Designing an antibody against an mRNA interferase

A proline in a surface loop lies at the heart of this site on an mRNA interferase from Acidobacteriota. Its rigid ring offers a nonpolar surface, and its backbone carbonyl can accept a hydrogen bond. What should an antibody put around it?

The target sequence: MSPLSLTRTFPHRGEICLVRLDKNRPALVISSNALNRHALDVCVVPLTSVEHRKFTLRVELPAGEGGLERRSWAKCDQVTTLEKALLRYPPLGRLSSATLARVESAIKTALELP

The starting antibody Fv: VH: QVQLQESGPGLVKPSETLSLTCTVSGFSLKNINIHWVRQAPGKGLEWLGVIATDGYIQYNTPFTSRLTISVDTSKNQFSLKLSSVTAADTAVYYCARDHYHAFLHWGQGTLVTVSS VL: EIVLTQSPDFQSVTPKEKVTITCRASQSVDFFLHWYQQKPDQSPKLLIKHATELVSGIPSRFSGSGSGTDFTLTINSLEAEDAATYYCQQSFGPQPTFGQGTKLEIK

A model of the two together, with the target as the first chain:
């Protein structure tokens, strides 16, 4: 019987973490776990609790999704790189695979990827 | 409604291993972080560690050689094991649910006395 | 390790008075500072999260202020049921820490 659980020191793709940007905000980790483990930076999608109907590239996250307190939107046209050290732990939670897939599709559209 | 309940033996002999279980109900374990906190009689609160159901884990530094925290998601149970206990480990042990890094939900606590 | 120092350790207070309790962090914790109330033989109860956010169900006589290293919990008009020990807790670092506690008693 192992006396220790594995300690994890990097964010996983699909997790929502609090981060200091312009203020303390939740953000979705979208970079691959290979990058998240080894690089100093990660890629995130900023979240907002303010509804904007201008862009179809905003993916709605219901309250409770990923540990979020309020209904939020992933700003999939605003993928952002930031230092891994700016993430606050533990994560709030993780998106469902279905919701993460919707975010991935919106990012593909925003970046014109196949 | 989220509820947490600690369970385990109230008396543990010195040098043995203290084992506790925190059972969580009223909530899905997919997005839950459980902390363990203890309080020696008449003293303040001491954070021991945290585990998330997706594998994140962190221990308070002085306890890293003696403490193991784990989760069994099939049983909605979180466990704590503290080896090589002494009288200094006598305390009320709490589990608490993290919500935006604040401890919103607490169990009722269980007293563990280390005595021969 | 981020050390939180509360002041005072103990205060005897009269009902209806305003009470302030301070918490000083050894380094900046931004707004990641939380306040708890603990009555004898009970679990801690979250009052304020993120320095200033009143938790749902907590009476409005409780408020929090501050950021960075200096934080204050205020009870605007003390009631007898507020006799308890109060703790601050930071979550800025990977290892949360608590202040040593402030005990309030009713005169």
């Amino acid at each position: 019987m192992s006396p220790l659980s594995l300690t994890r020191t990097f964010p996983h793709r699909g997790e929502i973490c609090l981060v200091r940007l312009d203020k303390n905000r939740p953000a979705l980790v979208i970079s691959s776990n290979a990058l998240n483990r080894h690089a100093l930076d990660v890629c995130v999608v900023p979240l907002t609790s303010v509804e904007h109907r201008k862009f179809t590239l905003r993916v709605e996250l219901p309250a409770g999704e990923g540990g979020l307190e309020r209904r939020s939107w992933a700003k999939c046209d605003q993928v952002t790189t930031l230092e891994k050290a700016l993430l606050r732990y533990p994560p709030l939670g993780r998106l469902s695979s279905a919701t993460l897939a919707r975010v991935e599709s919106a990012i593909k559209t925003a970046l014109e990827l196949p | 409604q989220v509820q947490l309940q600690e369970s385990g033996p109230g008396l543990v002999k010195p040098s043995e291993t203290l084992s506790l279980t925190c059972t969580v109900s009223g909530f899905s374990l997919k997005n839950i972080n459980i902390h363990w906190v203890r309080q020696a009689p008449g003293k303040g609160l001491e954070w021991l560690g945290v585990i998330a159901t997706d594998g994140y884990i962190q221990y308070n530094t002085p306890f890293t050689s003696r403490l193991t925290i784990s989760v069994d998601t099939s049983k909605n149970q979180f466990s704590l094991k503290l080896s090589s206990v002494t009288a200094a480990d006598t305390a009320v042990y709490y589990c608490a649910r993290d919500h935006y890094h604040a401890f919103l939900h607490w169990g009722q606590g269980t007293l563990v006395t280390v005595s021969s | 390790e981020i050390v939180l120092t509360q002041s005072p350790d103990f205060q005897s207070v009269t009902p209806k008075e305003k009470v302030t309790i301070t918490c000083r962090a050894s380094q900046s914790v931004d707004f990641f500072l939380h306040w708890y109330q603990q009555k004898p033989d009970q679990s801690p109860k979250l009052l304020i999260k993120h320095a200033t956010e009143l938790v749902s169900g907590i009476p409005s006589r409780f408020s929090g202020s501050g950021s960075g290293t200096d934080f204050t919990l205020t009870i605007n008009s003390l009631e007898a049921e507020d006799a308890a020990t109060y703790y601050c807790q930071q979550s800025f670092g990977p290892q949360p820490t608590f202040g040593q506690g402030t005990k309030l008693e009713i005169k």

All structures here are computed, and every effect on binding is judged from a predicted interface rather than measured. Antibody residues carry H: or L: for the heavy or light chain and are numbered sequentially along each, while target residues have no prefix.

The proline is P90, and H:N33, H:Y56 and H:H101 surround it. Nearby, H:Y100 lies against L18, E69 and L92, and the light chain meets R20, N24 and R88. Each mutant is compared with the parent sequence, meaning the best design so far.

What happens with Y to Q at position H:56 and H to M at position H:101? The pair is expected to reduce affinity sharply. In the parent sequence, both rings rest against Y89 and P90, and H:H101 hydrogen bonds to the P90 backbone. The mutant cannot be placed reliably on the target. Flexible chains may cover this loop poorly, though either substitution could be responsible.

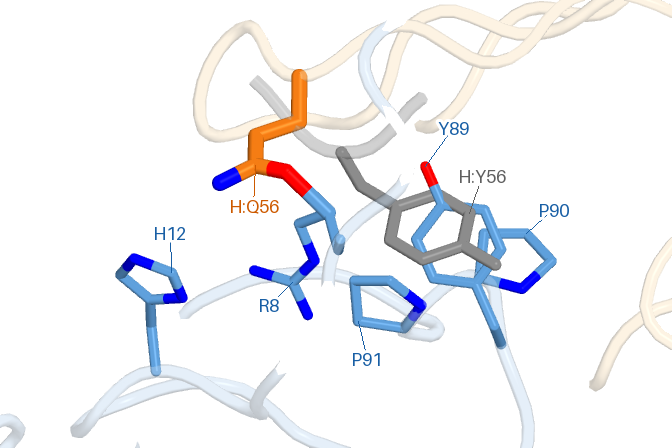
Y to Q at position H:56, with the old side chain gray, the new one orange, and target residues including R8, Y89 and P90 blue. Dashes in these pictures mark polar contacts in a single prediction; the description keeps to bonds found in a majority of the models.

How about D to E at position H:98 with D to N at position L:30? These are expected to reduce affinity greatly, and no dependable complex emerges. H:D98 only grazes P90, whereas L:D30 forms a salt bridge with R20. Losing that charge may matter, or the longer glutamate may fit badly.

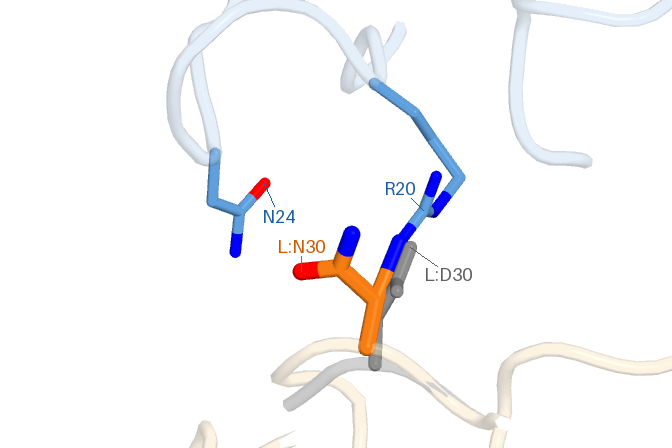
D to N at position L:30, beside target R20 and N24.

What follows from H to W at position H:35 and Y to S at position H:100? A large reduction in affinity is expected, with the binding geometry left uncertain. Serine is probably too small to replace the tyrosine against L18, E69 and L92, and tryptophan may crowd the spot where H:H35 brushes P90.

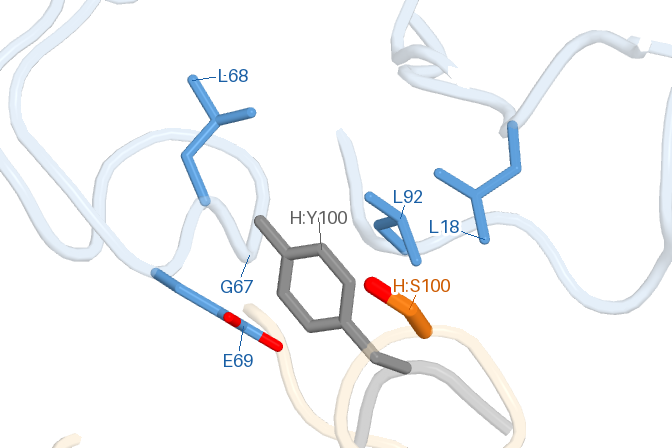
Y to S at position H:100, near target L18, E69 and L92.

Suppose we pair Y to I at position H:56 with Y to W at position H:100? This is expected to reduce affinity. H:I56 touches S5 and R8 but gives up Y89, P90 and P91. H:W100 keeps L18 and L92 and reaches I16 and P26, yet loses the hydrogen bond to the E69 backbone. The antibody shifts, and new contacts, including a salt bridge from H:R97 to E69, apparently fail to compensate.

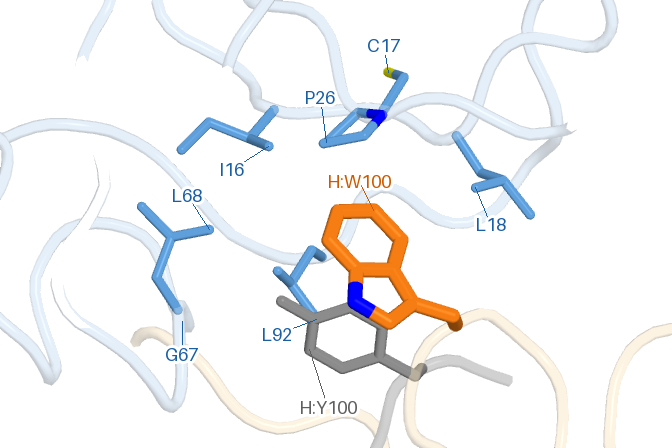
Y to W at position H:100, among target I16, L18, P26 and L92.

What of N to D at position H:31 with Y to A at position H:100? Together they are expected to reduce affinity severely, leaving no trustworthy pose. H:N31 lies against G66 and G93 and hydrogen bonds to the R94 backbone. Aspartate may disturb that arrangement, while alanine removes the whole ring at H:100.

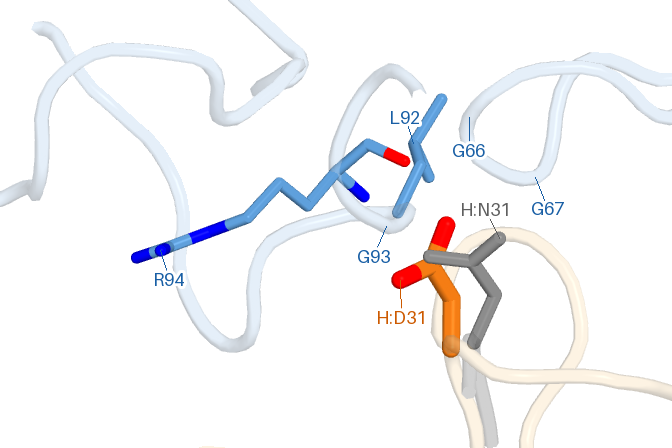
N to D at position H:31, overlaid on the parent pose near target G66, G93 and R94.

How do H to N at position H:101 and F to L at position L:32 fare? Affinity is expected to stay about the same, so the parent sequence stands. H:N101 loses the histidine's packing but keeps the hydrogen bond to the P90 backbone. H:D98 settles against P90, and L:L32 retains R88 while releasing N24. That hydrogen bond may matter more than the ring at H:101.

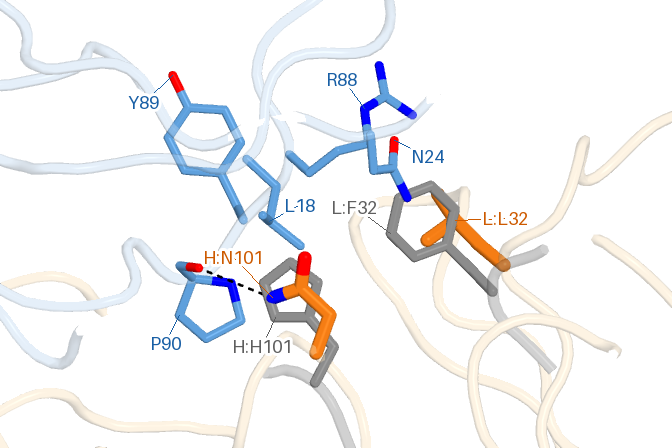
H to N at position H:101 and F to L at position L:32, with target N24, R88 and P90.

And Y to R at position H:59 with F to M at position L:31? Expected affinity hardly changes, and neither is kept. H:R59 exchanges a faint touch on S5 for packing against L4, L:M31 only skims R20 and N24, and L:F32 gains R20. Both substitutions sit at the rim, which plausibly explains the tolerance.

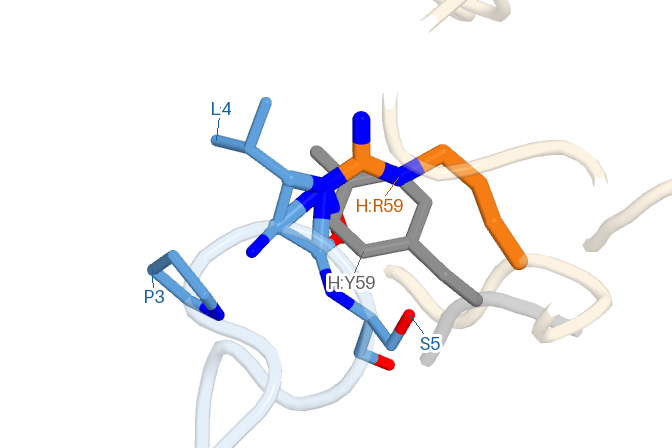
Y to R at position H:59, alongside target P3, L4 and S5.

What would you predict for N to Q at position H:31 and H to Y at position H:101? They are expected to reduce affinity steeply, and the mutant finds no convincing placement. Both original residues hydrogen bond to the target backbone, at R94 and P90 respectively. Such bonds need precise spacing, which the longer tyrosine in particular may upset.

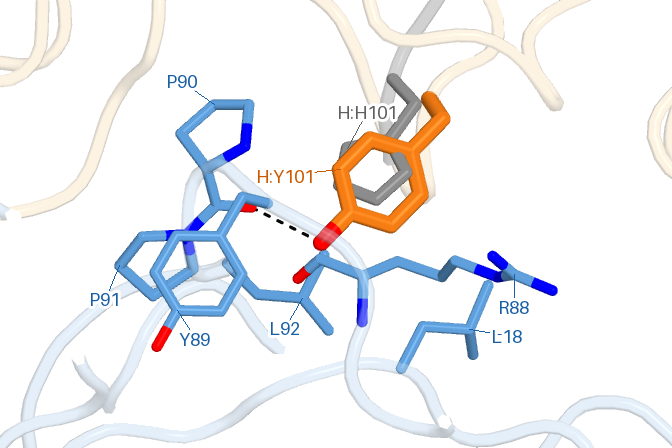
H to Y at position H:101, near target L18, R88, Y89 and P90.

Where do D to F at position H:98 and D to E at position L:30 lead? The expectation is much reduced affinity, with no reliable structure to inspect. Glutamate keeps the charge that pairs with R20, so lost charge at L:30 cannot be the explanation here. Its extra length, or a bulky ring replacing the small acid near P90, may be at fault.

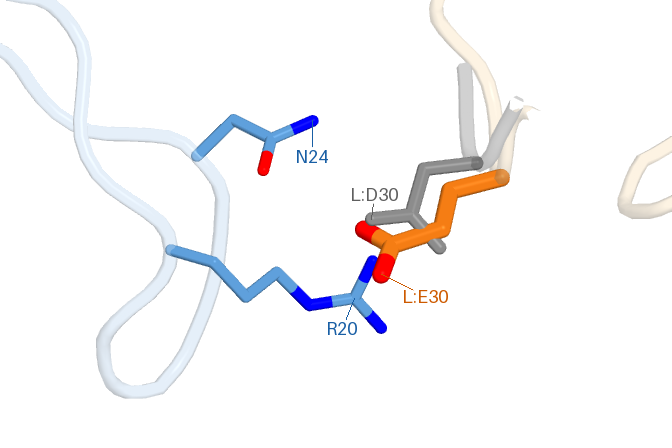
D to E at position L:30, overlaid on the parent pose beside target R20 and N24.

What about Y to L at position H:100 and H to L at position H:101? This mutant is expected to reduce affinity drastically, and its pose is unresolved. Leucine might seem suited to L18 and L92, but its side chain cannot hydrogen bond. The original bonds to the E69 and P90 backbones suggest that this patch needs polar groups too.

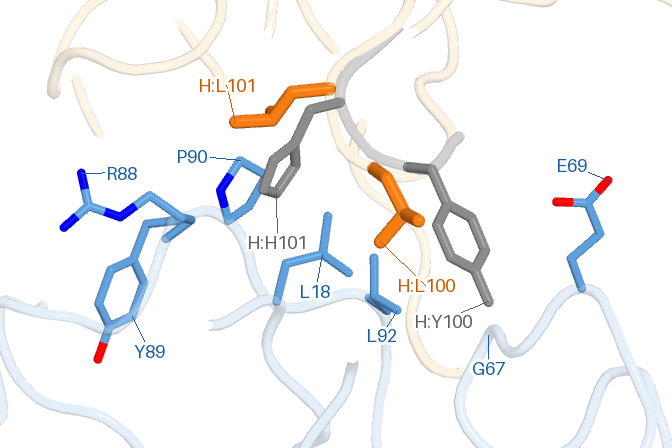
Y to L at position H:100 and H to L at position H:101, overlaid on the parent pose near target L18, E69 and P90.

How does N to F at position H:33 combine with Y to S at position H:59? The combination is expected to reduce affinity strongly and yields no credible complex. H:N33 sits against P90 and hydrogen bonds to the P91 backbone, whereas H:Y59 scarcely reaches S5. Since H:59 tolerates arginine, the large nonpolar ring at H:33 is the likelier cause.

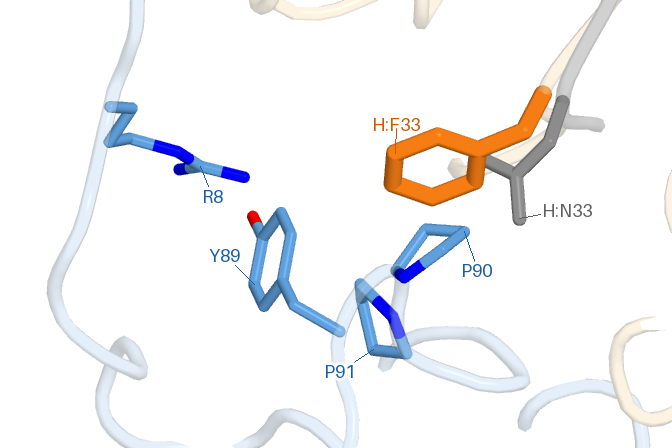
N to F at position H:33, beside target Y89, P90 and P91.

What comes of I to Y at position H:57 and H to R at position H:99? They are expected to enhance affinity, and both enter the parent sequence. Where isoleucine touches S5, H:Y57 lies against L6 and hydrogen bonds to its backbone. H:R99 turns a marginal contact with E69 into packing and a salt bridge. Either could supply the gain.

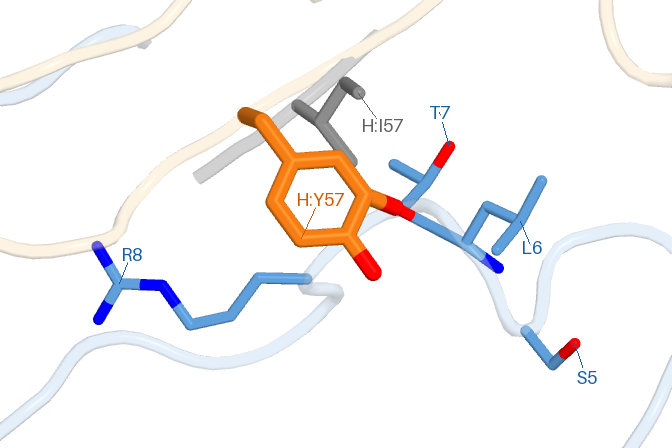
I to Y at position H:57, along target S5, L6, T7 and R8.

What if we then make R to Y at position H:99 and G to S at position L:93? This too is expected to enhance affinity, and both are carried forward. H:Y99 stays against E69 without the salt bridge, and L:93 makes no lasting target contact before or after. L:F32 gains R20 and L:H50 gains N24, while H:Y100 loses L18 and L:D30 loses its salt bridge to R20. These mixed changes do not clearly explain the result.

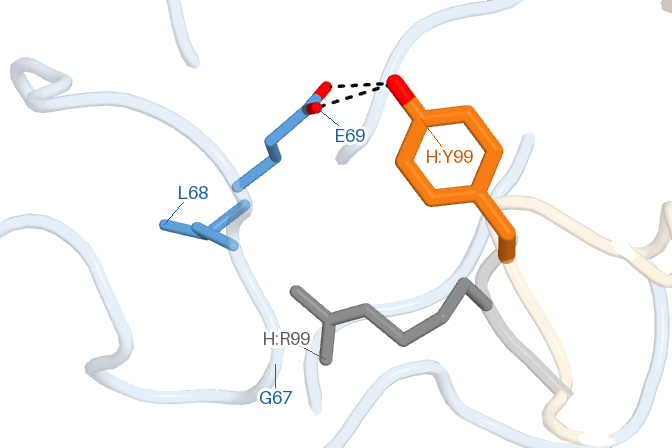
R to Y at position H:99, near target G67, L68 and E69.

How do Y to Q at position H:57 and H to I at position H:101 compare? They are expected to reduce affinity heavily, with no settled pose. Glutamine removes the ring lying along S5, L6 and T7. Isoleucine's side chain cannot hydrogen bond to P90, which may separate it from the tolerated asparagine.

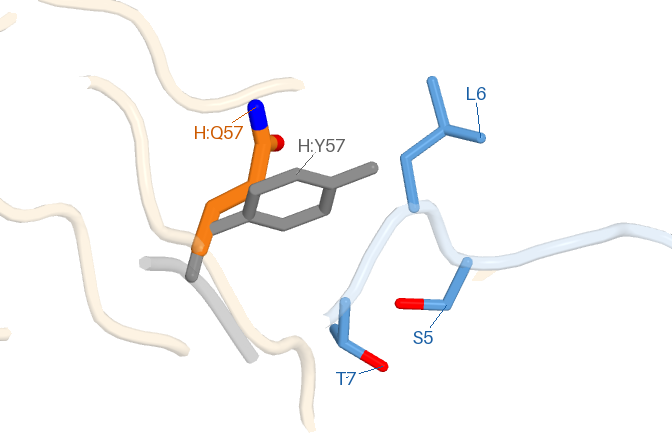
Y to Q at position H:57, overlaid on the parent pose along target S5, L6 and T7.

And Y to I at position H:57 with Y to A at position H:100? Greatly reduced affinity is expected, and the complex cannot be modelled with confidence. The starting design binds in the prediction with isoleucine at H:57, so suspicion falls mainly on removing the tyrosine that contacts E69 and L92.

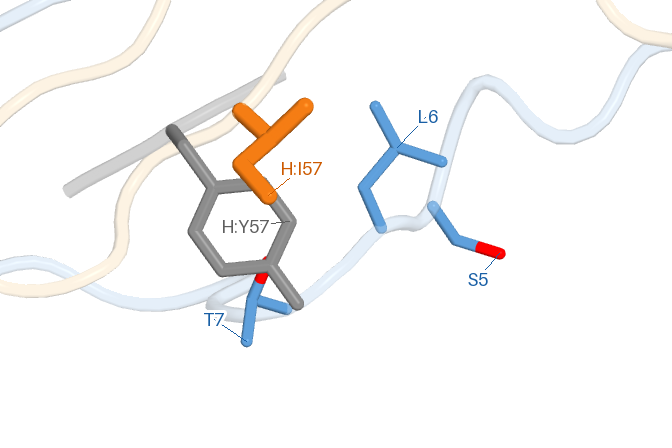
Y to I at position H:57, beside target S5, L6 and T7.

What do N to W at position H:31 and F to Y at position L:31 do? They are expected to leave affinity essentially unchanged and are not retained. H:W31 lies against L92, G93 and R94 but drops the hydrogen bond to R94, while L:Y31 preserves the contacts with R20 and N24. Gains elsewhere, such as H:Y100 against L18 and P26, seem to offset H:Y56 losing P91 and H:Y57 losing L6.

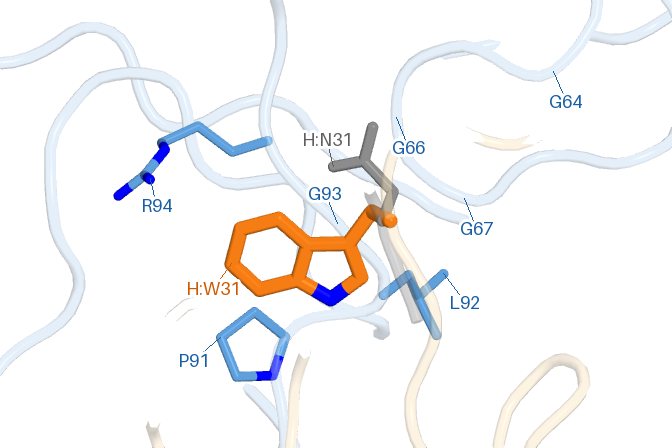
N to W at position H:31, near target G66, L92, G93 and R94.

What would you expect from D to Y at position H:54 and Y to M at position H:99? The pair is expected to enhance affinity and joins the parent sequence. H:D54 forms a salt bridge with R8 but sits near the similarly charged E15. H:Y54 instead covers E15, P91, G93 and R94 and hydrogen bonds to the P91 backbone. H:M99 keeps the E69 contact, H:Y100 regains L18, and L:P94 meets Y89, though L:H50 loses N24. Less repulsion and fuller packing at H:54 plausibly help, but methionine may contribute.

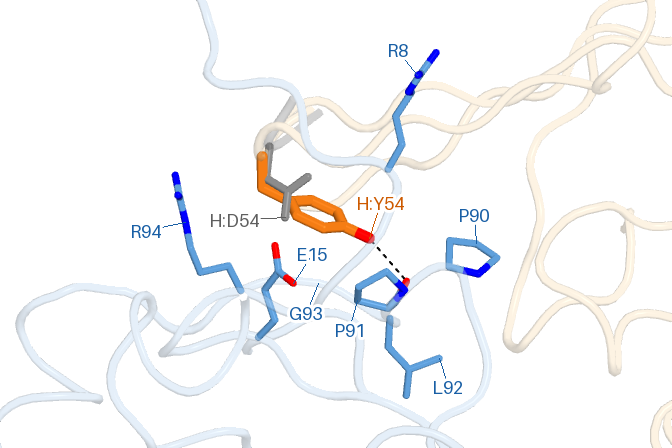
D to Y at position H:54, among target R8, E15, P91 and R94.

How about Y to F at position H:57 with K to V at position L:49? These are expected to reduce affinity, so neither is adopted. H:F57 still touches L6 and adds T7. Valine, however, removes the salt bridge between the framework lysine and E69, and L:F32 loses L18. The missing charge pair is the more apparent cause, although the tyrosine hydroxyl could also matter.

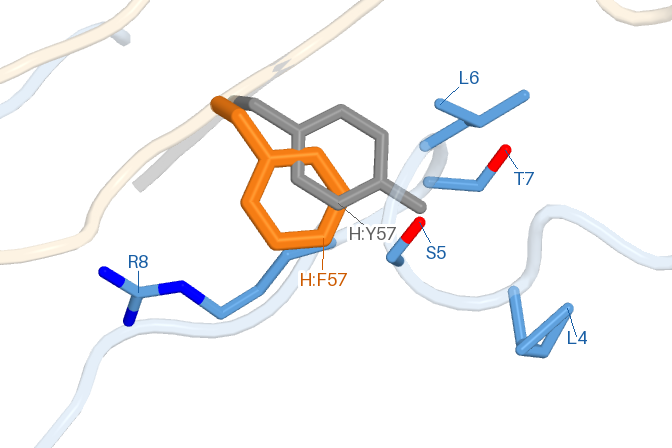
Y to F at position H:57, along target S5, L6 and T7.

The best design overall carries H:Y54, H:Y57, H:M99 and L:S93. Together these are expected to enhance affinity greatly over the start, and the interface is predicted with confidence.

Its sequence: VH: QVQLQESGPGLVKPSETLSLTCTVSGFSLKNINIHWVRQAPGKGLEWLGVIATYGYYQYNTPFTSRLTISVDTSKNQFSLKLSSVTAADTAVYYCARDMYHAFLHWGQGTLVTVSS VL: EIVLTQSPDFQSVTPKEKVTITCRASQSVDFFLHWYQQKPDQSPKLLIKHATELVSGIPSRFSGSGSGTDFTLTINSLEAEDAATYYCQQSFSPQPTFGQGTKLEIK

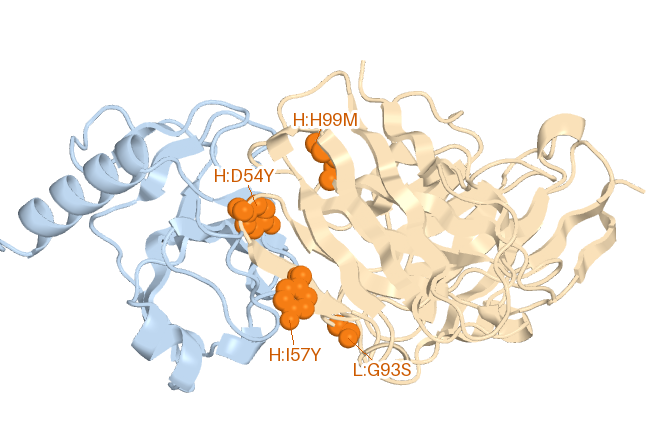
The whole final complex, with the target pale blue, the antibody pale orange, and side chains that differ from the start as orange spheres.

So what does this target want? The predictions favor side chains that pack around the stretch from R88 to R94 and hydrogen bond to its backbone. Asparagine at H:33, tyrosine at H:54 and histidine at H:101 do both, with H:Y56 adding aromatic cover and asparagine a tolerated alternative at H:101. They also favor tyrosine at H:100 against L18, E69 and L92, tyrosine at H:57 beside L6, and lysine at L:49 opposite E69. Position H:99 needs no positive charge, and H:31, H:59, L:31 and L:32 allow some variety.

The predictions argue against small or aliphatic residues at H:100, nonpolar or oversized ones at H:101, an acid close to E15, and added bulk at H:33, H:35 or H:98 near P90. Aspartate remains the safer choice at L:30. Because the substitutions all come in pairs, each preference for a single position is an inference.